The binder covered a surface of its target, a DUF3168 domain-containing protein from Alphaproteobacteria, where strands rich in glycine and valine lie beside a short helical stretch. The starting design was a helical minibinder of 66 residues. All structures and binding outcomes described here were predicted by computation, and none was measured.

Target sequence: MTAVLRLDAVRERVEALVPDLAGRLGNAGDFANLVERNQLPQVTPAGYVVPGGLRGLAADAATGLFRQHFQEIVSVVLVCRVAGDPLHARAIDAATPLVRATLEAVLGWAPDDAIGVFELVQAELVGAKDSALVFQIDFALNDQLRITVS

Starting binder sequence: DKVDASLFSEENERDNPFLRIFLRIYRRLRRDLKRLSDGGSRFAREFAEYLKSPESFFRFLLSFER

Predicted structure:
Amino acid sequence: MTAVLRLDAVRERVEALVPDLAGRLGNAGDFANLVERNQLPQVTPAGYVVPGGLRGLAADAATGLFRQHFQEIVSVVLVCRVAGDPLHARAIDAATPLVRATLEAVLGWAPDDAIGVFELVQAELVGAKDSALVFQIDFALNDQLRITVS
Amino acid sequence: DKVDASLFSEENERDNPFLRIFLRIYRRLRRDLKRLSDGGSRFAREFAEYLKSPESFFRFLLSFER
Repeated sequence: MTAVLRLDAVRERVEALVPDLAGRLGNAGDFANLVERNQLPQVTPAGYVVPGGLRGLAADAATGLFRQHFQEIVSVVLVCRVAGDPLHARAIDAATPLVRATLEAVLGWAPDDAIGVFELVQAELVGAKDSALVFQIDFALNDQLRITVS
Repeated sequence: DKVDASLFSEENERDNPFLRIFLRIYRRLRRDLKRLSDGGSRFAREFAEYLKSPESFFRFLLSFER
């Protein structure tokens, strides 16, 4: 995986700073399996860090050097279940601190080699399945890729 | 293995919140990379192979497994 995608950095950061998610974040492949099976993870809360977007911005092509400004979006999917909660009232209450803690872990933070910091694009309740709520949190990082060209 | 094409149906998207997230991301990436590819970016053209179809993007995500 190239330095363009900071998926592992975000996963490690969230697991380190959000105790309820320590050891609970899967990678993009784990998420793909969840998509295919349409099944809740066995243990909640759980999450998945996936590539959420990659938008090119201004580029500069000088002799021998190509520079591309871009925006990387990293999506954190969160799944939070509360058994016996048919109206999802308790699941929403349980999920709110989790979403807030995840935001606080990532917003304003720069991975080692980034020129910008992560900003919030949006946090959205995507839906419910059985007694679980599924959230998508999109974080954007403005950065630059430099390529030596011949 | 072969991904069943019916996985990406409108019916499944309605009933599967994880698929909704997947397809939203796929559509976003395809739109943004098309704009970059129209601008002649070599990076965008090389990355576009993963976005030819929902199946190709799904296989790309699976490649993150160990």

Each mutant was made from the best design so far, called the reference, and compared with it. Mutated residues always belong to the binder, and the partners they touch belong to the target.

The first mutant, p.Glu65Asp/p.Arg66Gln, altered the binder's C terminus, where Glu65 hydrogen-bonded to target Asn33 and Arg66 had no lasting partner. Predicted affinity was essentially unchanged. Asp65 bonded to target Asn27 instead and lay against Gly29, near the like charge of Asp30, while Gln66 stayed free. One polar contact apparently substituted for another.

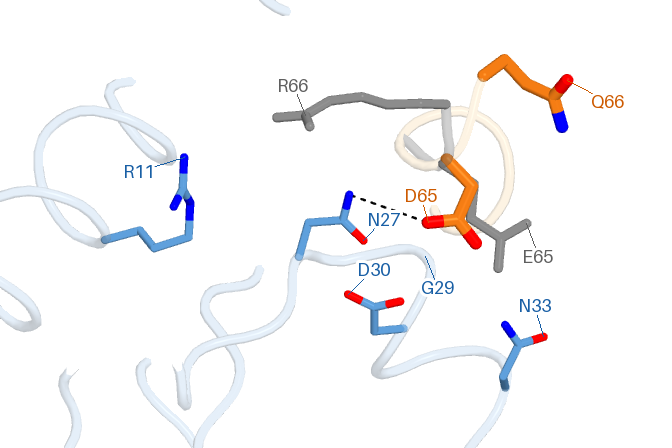
The site of p.Glu65Asp/p.Arg66Gln, with old side chains in gray, new ones in orange and target residues, including Asn27, Asp30 and Asn33, in blue. The close-ups each come from a single predicted structure, whose polar contacts are dashed; only those that persist from model to model count as bonds in the text.

In p.Ile25Tyr/p.Leu36Thr, both original residues rested on target glycines: Ile25, in the second helix, on Gly52, and Leu36, in a loop, on Gly56. The pair was predicted to weaken binding greatly. Tyr25 hydrogen-bonded to target Ser75, Gln136 and Asp138, but Thr36 lost contact, and binder residues 17, 18 and 22 each gave up some packing. The bulky ring may have displaced the helix, costing more than its hydrogen bonds repaid.

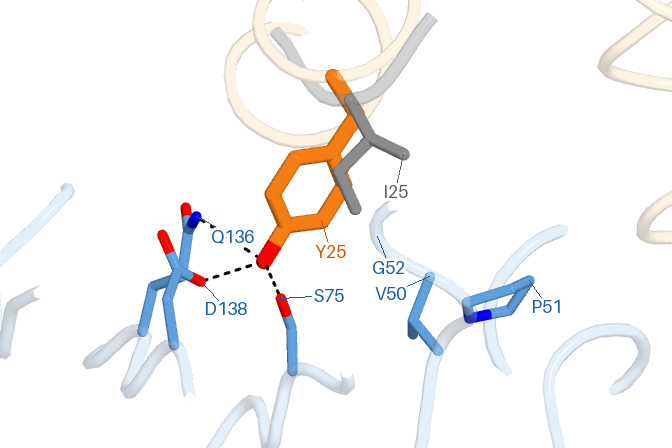
The p.Ile25Tyr mutation beside target Gly52, Ser75, Gln136 and Asp138.

The mutant p.Ile21Phe/p.Arg35Ile replaced Ile21, which sat among target Phe31, Val77, Val126 and Gln136, and Arg35, which had no stable contact. By the model, it was far less likely to bind. Phe21 reached target Val50 and Ser75 but left Val126, Ile35 grazed Gly56, and binder Pro17 and Phe18 again lost packing. The hydrophobic hollow was probably too tight for a ring.

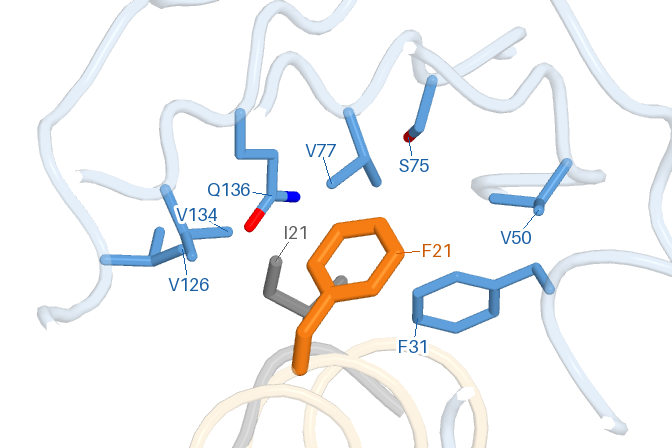
The p.Ile21Phe mutation among target Phe31, Val50, Val77 and Val126.

In the fourth helix, p.Phe58Leu/p.Glu65Leu removed a ring lying on target Ala32, Val35 and Glu36, along with the side chain bonded to Asn33. The score was about level. Leu58 kept Ala32 and Val35, and Leu65 met target Gly29 and Asp30, suggesting that neither the ring nor the hydrogen bond was essential.

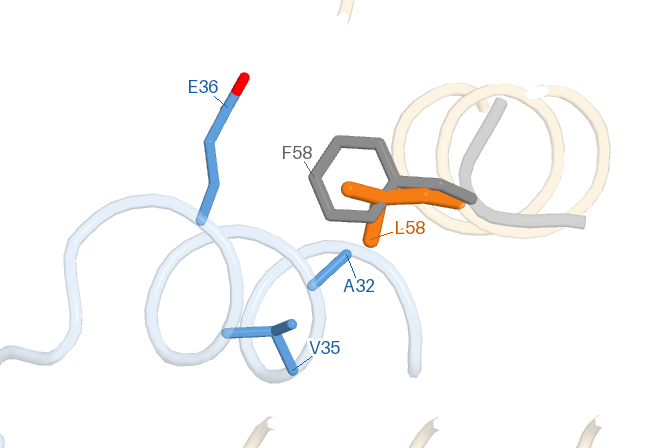
The p.Phe58Leu mutation against target Ala32, Val35 and Glu36.

The mutant p.Phe18Leu/p.Phe58Met changed that same ring together with Phe18, which contacted target Phe31, Leu34, Val35, Val79 and Val134. It was expected neither to help nor to hurt. Leu18 retained Phe31, Leu34 and Val134 and added Leu40, while Met58 kept its predecessor's partners. Sizable aliphatic side chains seemed adequate at both positions.

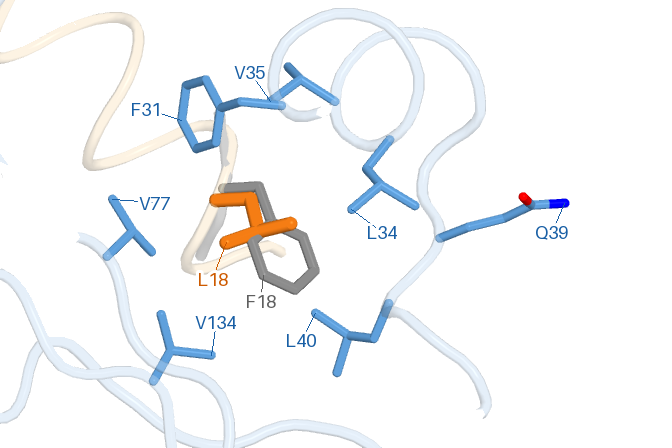
The p.Phe18Leu mutation near target Phe31, Leu34, Leu40 and Val134.

Next, p.Ile21Arg/p.Leu62Tyr altered Ile21, in its hollow by target Phe31 and Val77, and Leu62, which touched target Ala32. Predicted affinity was much lower. The binder could not be placed reliably, so its new contacts were unknown. Burying a long, charged side chain at position 21 was a plausible cause, although Tyr62 may have contributed.

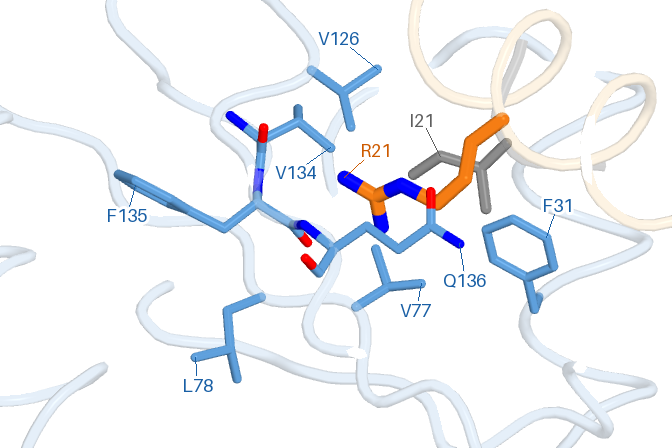
The p.Ile21Arg mutation, overlaid on the reference pose, with target Phe31, Val77 and Val126.

With p.Leu7Ile/p.Asp32Glu, the changes fell on Leu7, next to target Glu36, and Asp32, which formed a salt bridge with target Arg55. The likelihood of binding hardly moved in the model. Ile7 still touched Glu36, and Glu32 lay against Leu54 and Arg55 without the bridge, which therefore appeared dispensable.

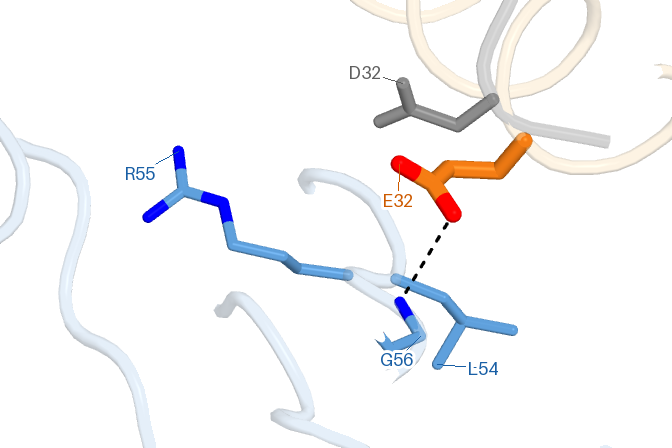
The p.Asp32Glu mutation beside target Leu54, Arg55 and Gly56.

The mutant p.Phe18Ala/p.Arg24Tyr replaced Phe18 in its hydrophobic cluster and Arg24, which paired with target Glu124 and hydrogen-bonded to Gln136. It was inferior by the score. Ala18 no longer reached target Val79 or Val134, and Tyr24 bonded to Gln122 and leaned on Gln136 but lacked the salt bridge. Either an underfilled cluster or the missing charge pair could have been responsible.

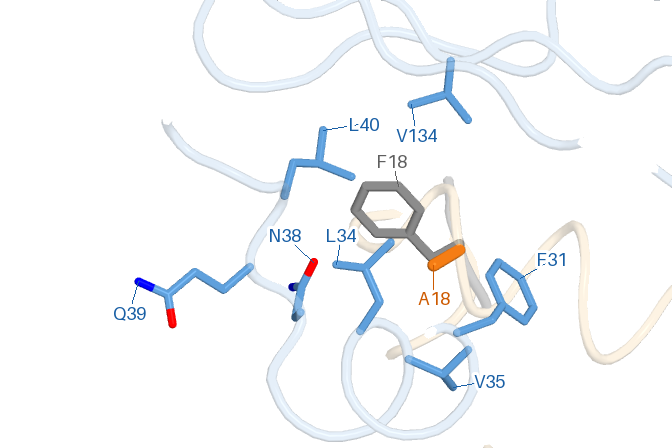
The p.Phe18Ala mutation among target Phe31, Leu34, Val35 and Val134.

The starting design was thus still the reference for p.Leu29Phe/p.Asp38Val. Leu29 lay on target Gly53 and Leu54, whereas Asp38, in a loop, had no regular partner. These mutations were predicted to strengthen binding, and both were carried into a new reference. Phe29 spanned the target strand from Pro51 to Leu54, and Val38 brushed Ala59, Phe66 and Gln68. Glycines leave the backbone exposed to a flat ring, which may explain the gain, though neither mutation was tested alone.

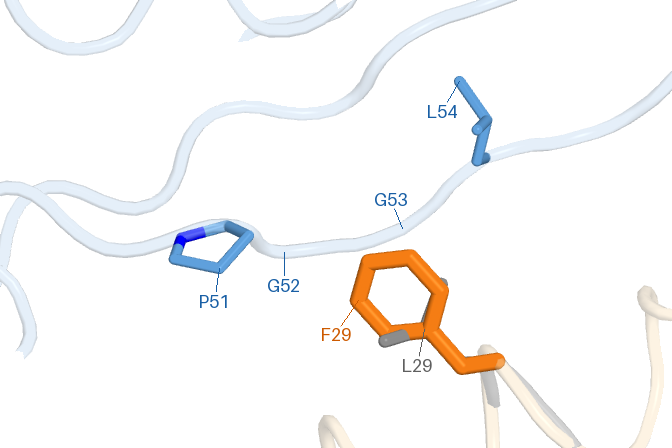
The p.Leu29Phe mutation over target Pro51, Gly52, Gly53 and Leu54.

On this background, p.Ile25Asn/p.Leu36Met changed Ile25, on target Gly52, and Leu36, now on target Leu54. Predicted affinity stayed about the same, and the reference was kept. Asn25 remained on Gly52 and hydrogen-bonded to Ser75, Gln136 and the Pro51 backbone, while Met36 touched Gly56. Set beside the tyrosine mutant, this suggested that position 25 tolerated polarity more readily than bulk.

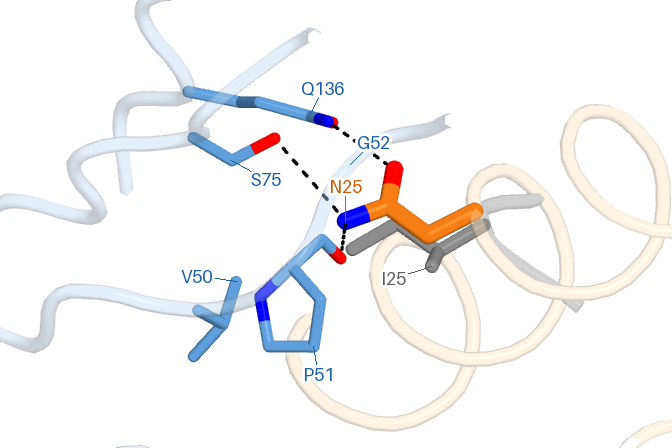
The p.Ile25Asn mutation with target Pro51, Gly52, Ser75 and Gln136.

The mutant p.Asn16Met/p.Leu61Ile involved two links to the target backbone. Asn16 bonded to Val35 and touched Asn38, while Leu61 bonded through its own backbone to Gly29 and rested on Ala28 and Pro51. The change was expected to hurt binding. Both hydrogen bonds disappeared, although the new side chains kept those packing partners. Methionine lacks asparagine's amide, and the beta-branched isoleucine may have shifted the fourth helix, so either could have mattered.

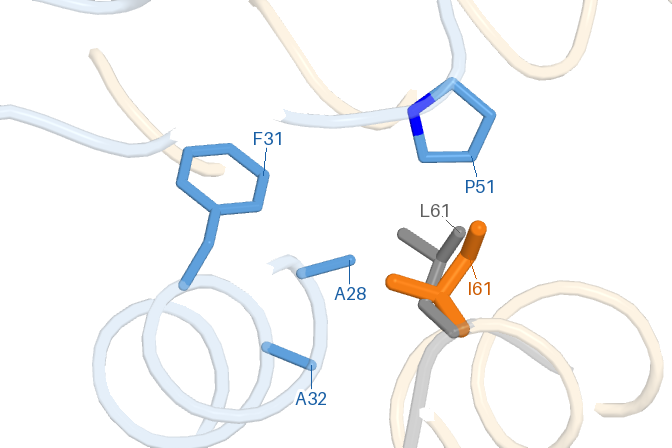
The p.Leu61Ile mutation near target Ala28, Ala32 and Pro51.

In p.Leu19Lys/p.Phe60Met, the original Leu19 lay against target Val35, and Phe60 only skimmed target Leu5 and Pro51. The model made this mutant less likely to bind. Lys19 scarcely reached Val35, and Met60 had no persistent contact. These small losses did not clearly explain the result; the added charge or altered packing within the binder might have done so.

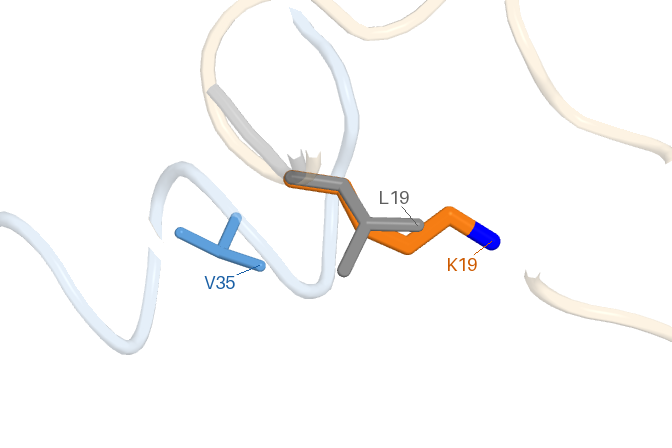
The p.Leu19Lys mutation beside target Val35.

At the start of the second helix, p.Pro17Ile/p.Leu19Ala replaced Pro17, which touched target Val134, and Leu19, on target Val35. Predicted affinity was higher, and this mutant became the reference. Ile17 covered target Val126 and Gly127 as well as Val134, whereas Ala19 made only glancing contact with Val35. Elsewhere, binder Arg28 gained a hydrogen bond to target Ser75. Broader hydrophobic coverage by Ile17 was the likelier explanation, but its effect was not isolated.

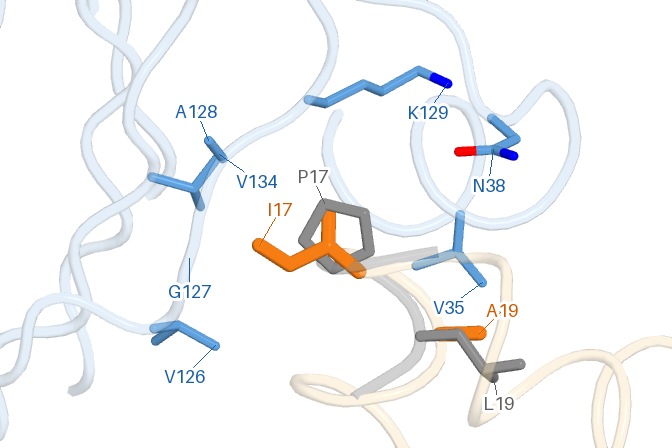
The p.Pro17Ile/p.Leu19Ala mutations with target Val35, Val126, Gly127 and Val134.

The mutant p.Asp32Gln/p.Leu33Val altered Asp32, salt-bridged to target Arg55 in this reference, and Leu33, at the fringe of target Leu54. By the score, it was neither superior nor inferior. Gln32 stayed against Arg55 and hydrogen-bonded to the Leu54 backbone, perhaps offsetting the lost charge pair, while Val33 remained peripheral.

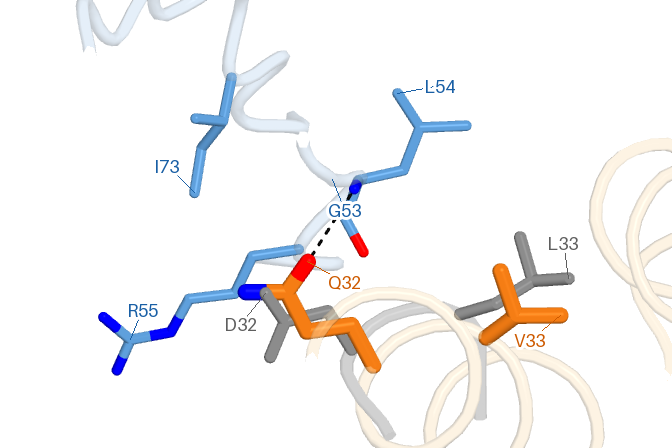
The p.Asp32Gln/p.Leu33Val mutations next to target Leu54 and Arg55.

The same aspartate was replaced in p.Asp32Gln/p.Phe47Met, together with Phe47 of the third helix, which contacted target Met1, Leu5 and Leu54. No appreciable change in binding was predicted. Gln32 repeated its backbone bond, and Met47 only lightly touched Met1 and Leu54, implying that this edge of the interface could spare some packing.

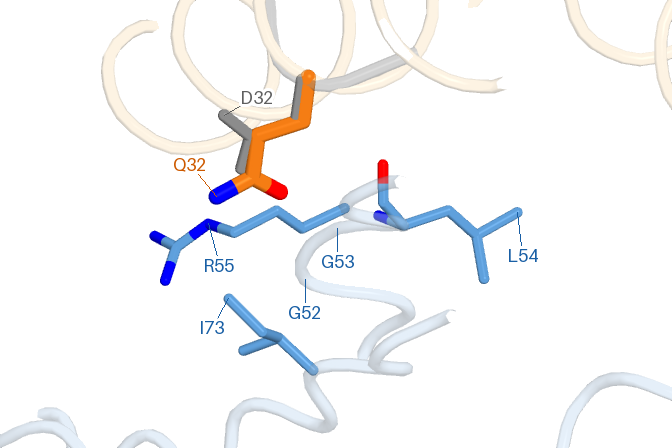
The p.Asp32Gln mutation near target Leu54, Arg55 and Ile73.

In p.Asp15Ser/p.Phe58Ile, the original Asp15 just reached target Asn38, and Phe58 rested on target Ala32 and Val35. Predicted affinity was lower, so the reference stood. Both new residues kept those partners, leaving no obvious local explanation, although binder Arg28, Phe47 and Leu61 lost contacts with target Ser75, Leu5 and Val50, respectively. Because leucine and methionine had been tolerated at position 58, beta branching there was one possible cause, and loss of Asp15 another.

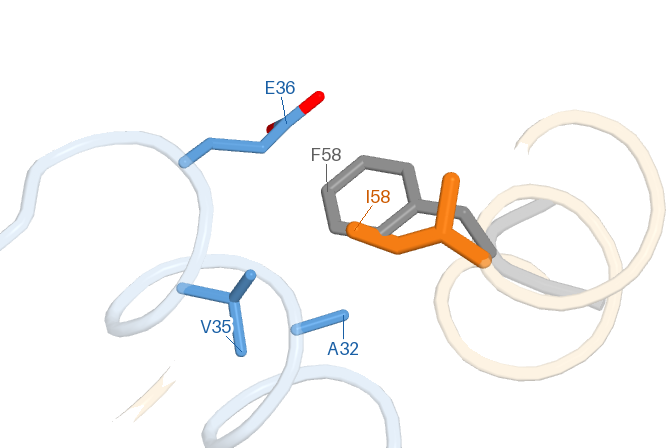
The p.Phe58Ile mutation against target Ala32, Val35 and Glu36.

The best design overall was p.Pro17Ile/p.Leu19Ala/p.Leu29Phe/p.Asp38Val. It was superior to the starting design by the score, and its interface was predicted with confidence.

Final binder sequence: DKVDASLFSEENERDNIFARIFLRIYRRFRRDLKRLSVGGSRFAREFAEYLKSPESFFRFLLSFER

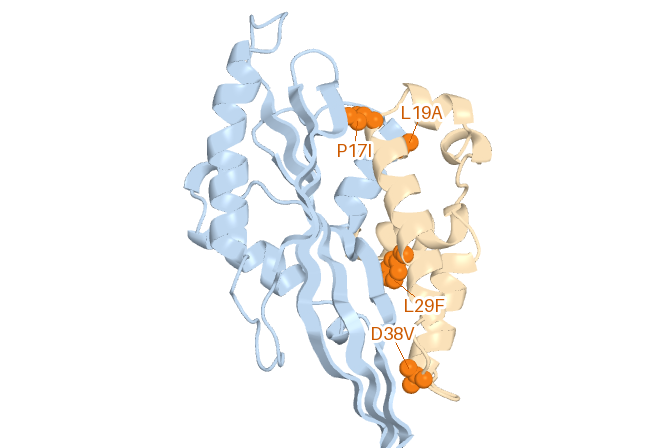
The final complex, with the target in pale blue, the binder in pale orange and side chains that differ from the start as orange spheres.

Taken together, the predictions favored a binder whose second helix laid well-fitted hydrophobic side chains across the target: isoleucine at 17 over Val126, Gly127 and Val134, phenylalanine or leucine at 18 and isoleucine at 21 around Phe31, and a flat ring at 29 over Gly52 and Gly53. Binder position 25 suited a compact residue, either isoleucine or asparagine. Around this core, the best model retained binder Arg24 and Arg28 opposite target Glu124 and Asp138, and binder Asn16 and Leu61 bonded to the target backbone. Binder position 58 accepted phenylalanine, leucine or methionine, and positions 32 and 65 were permissive. Since the mutations came in pairs, the features to avoid remained inferences: bulk or charge at 21, a large ring at 25, alanine at 18, loss of the charge at 24, lysine at 19, isoleucine at 58 or 61, and loss of the hydrogen bonds to the backbone of target Gly29 and Val35.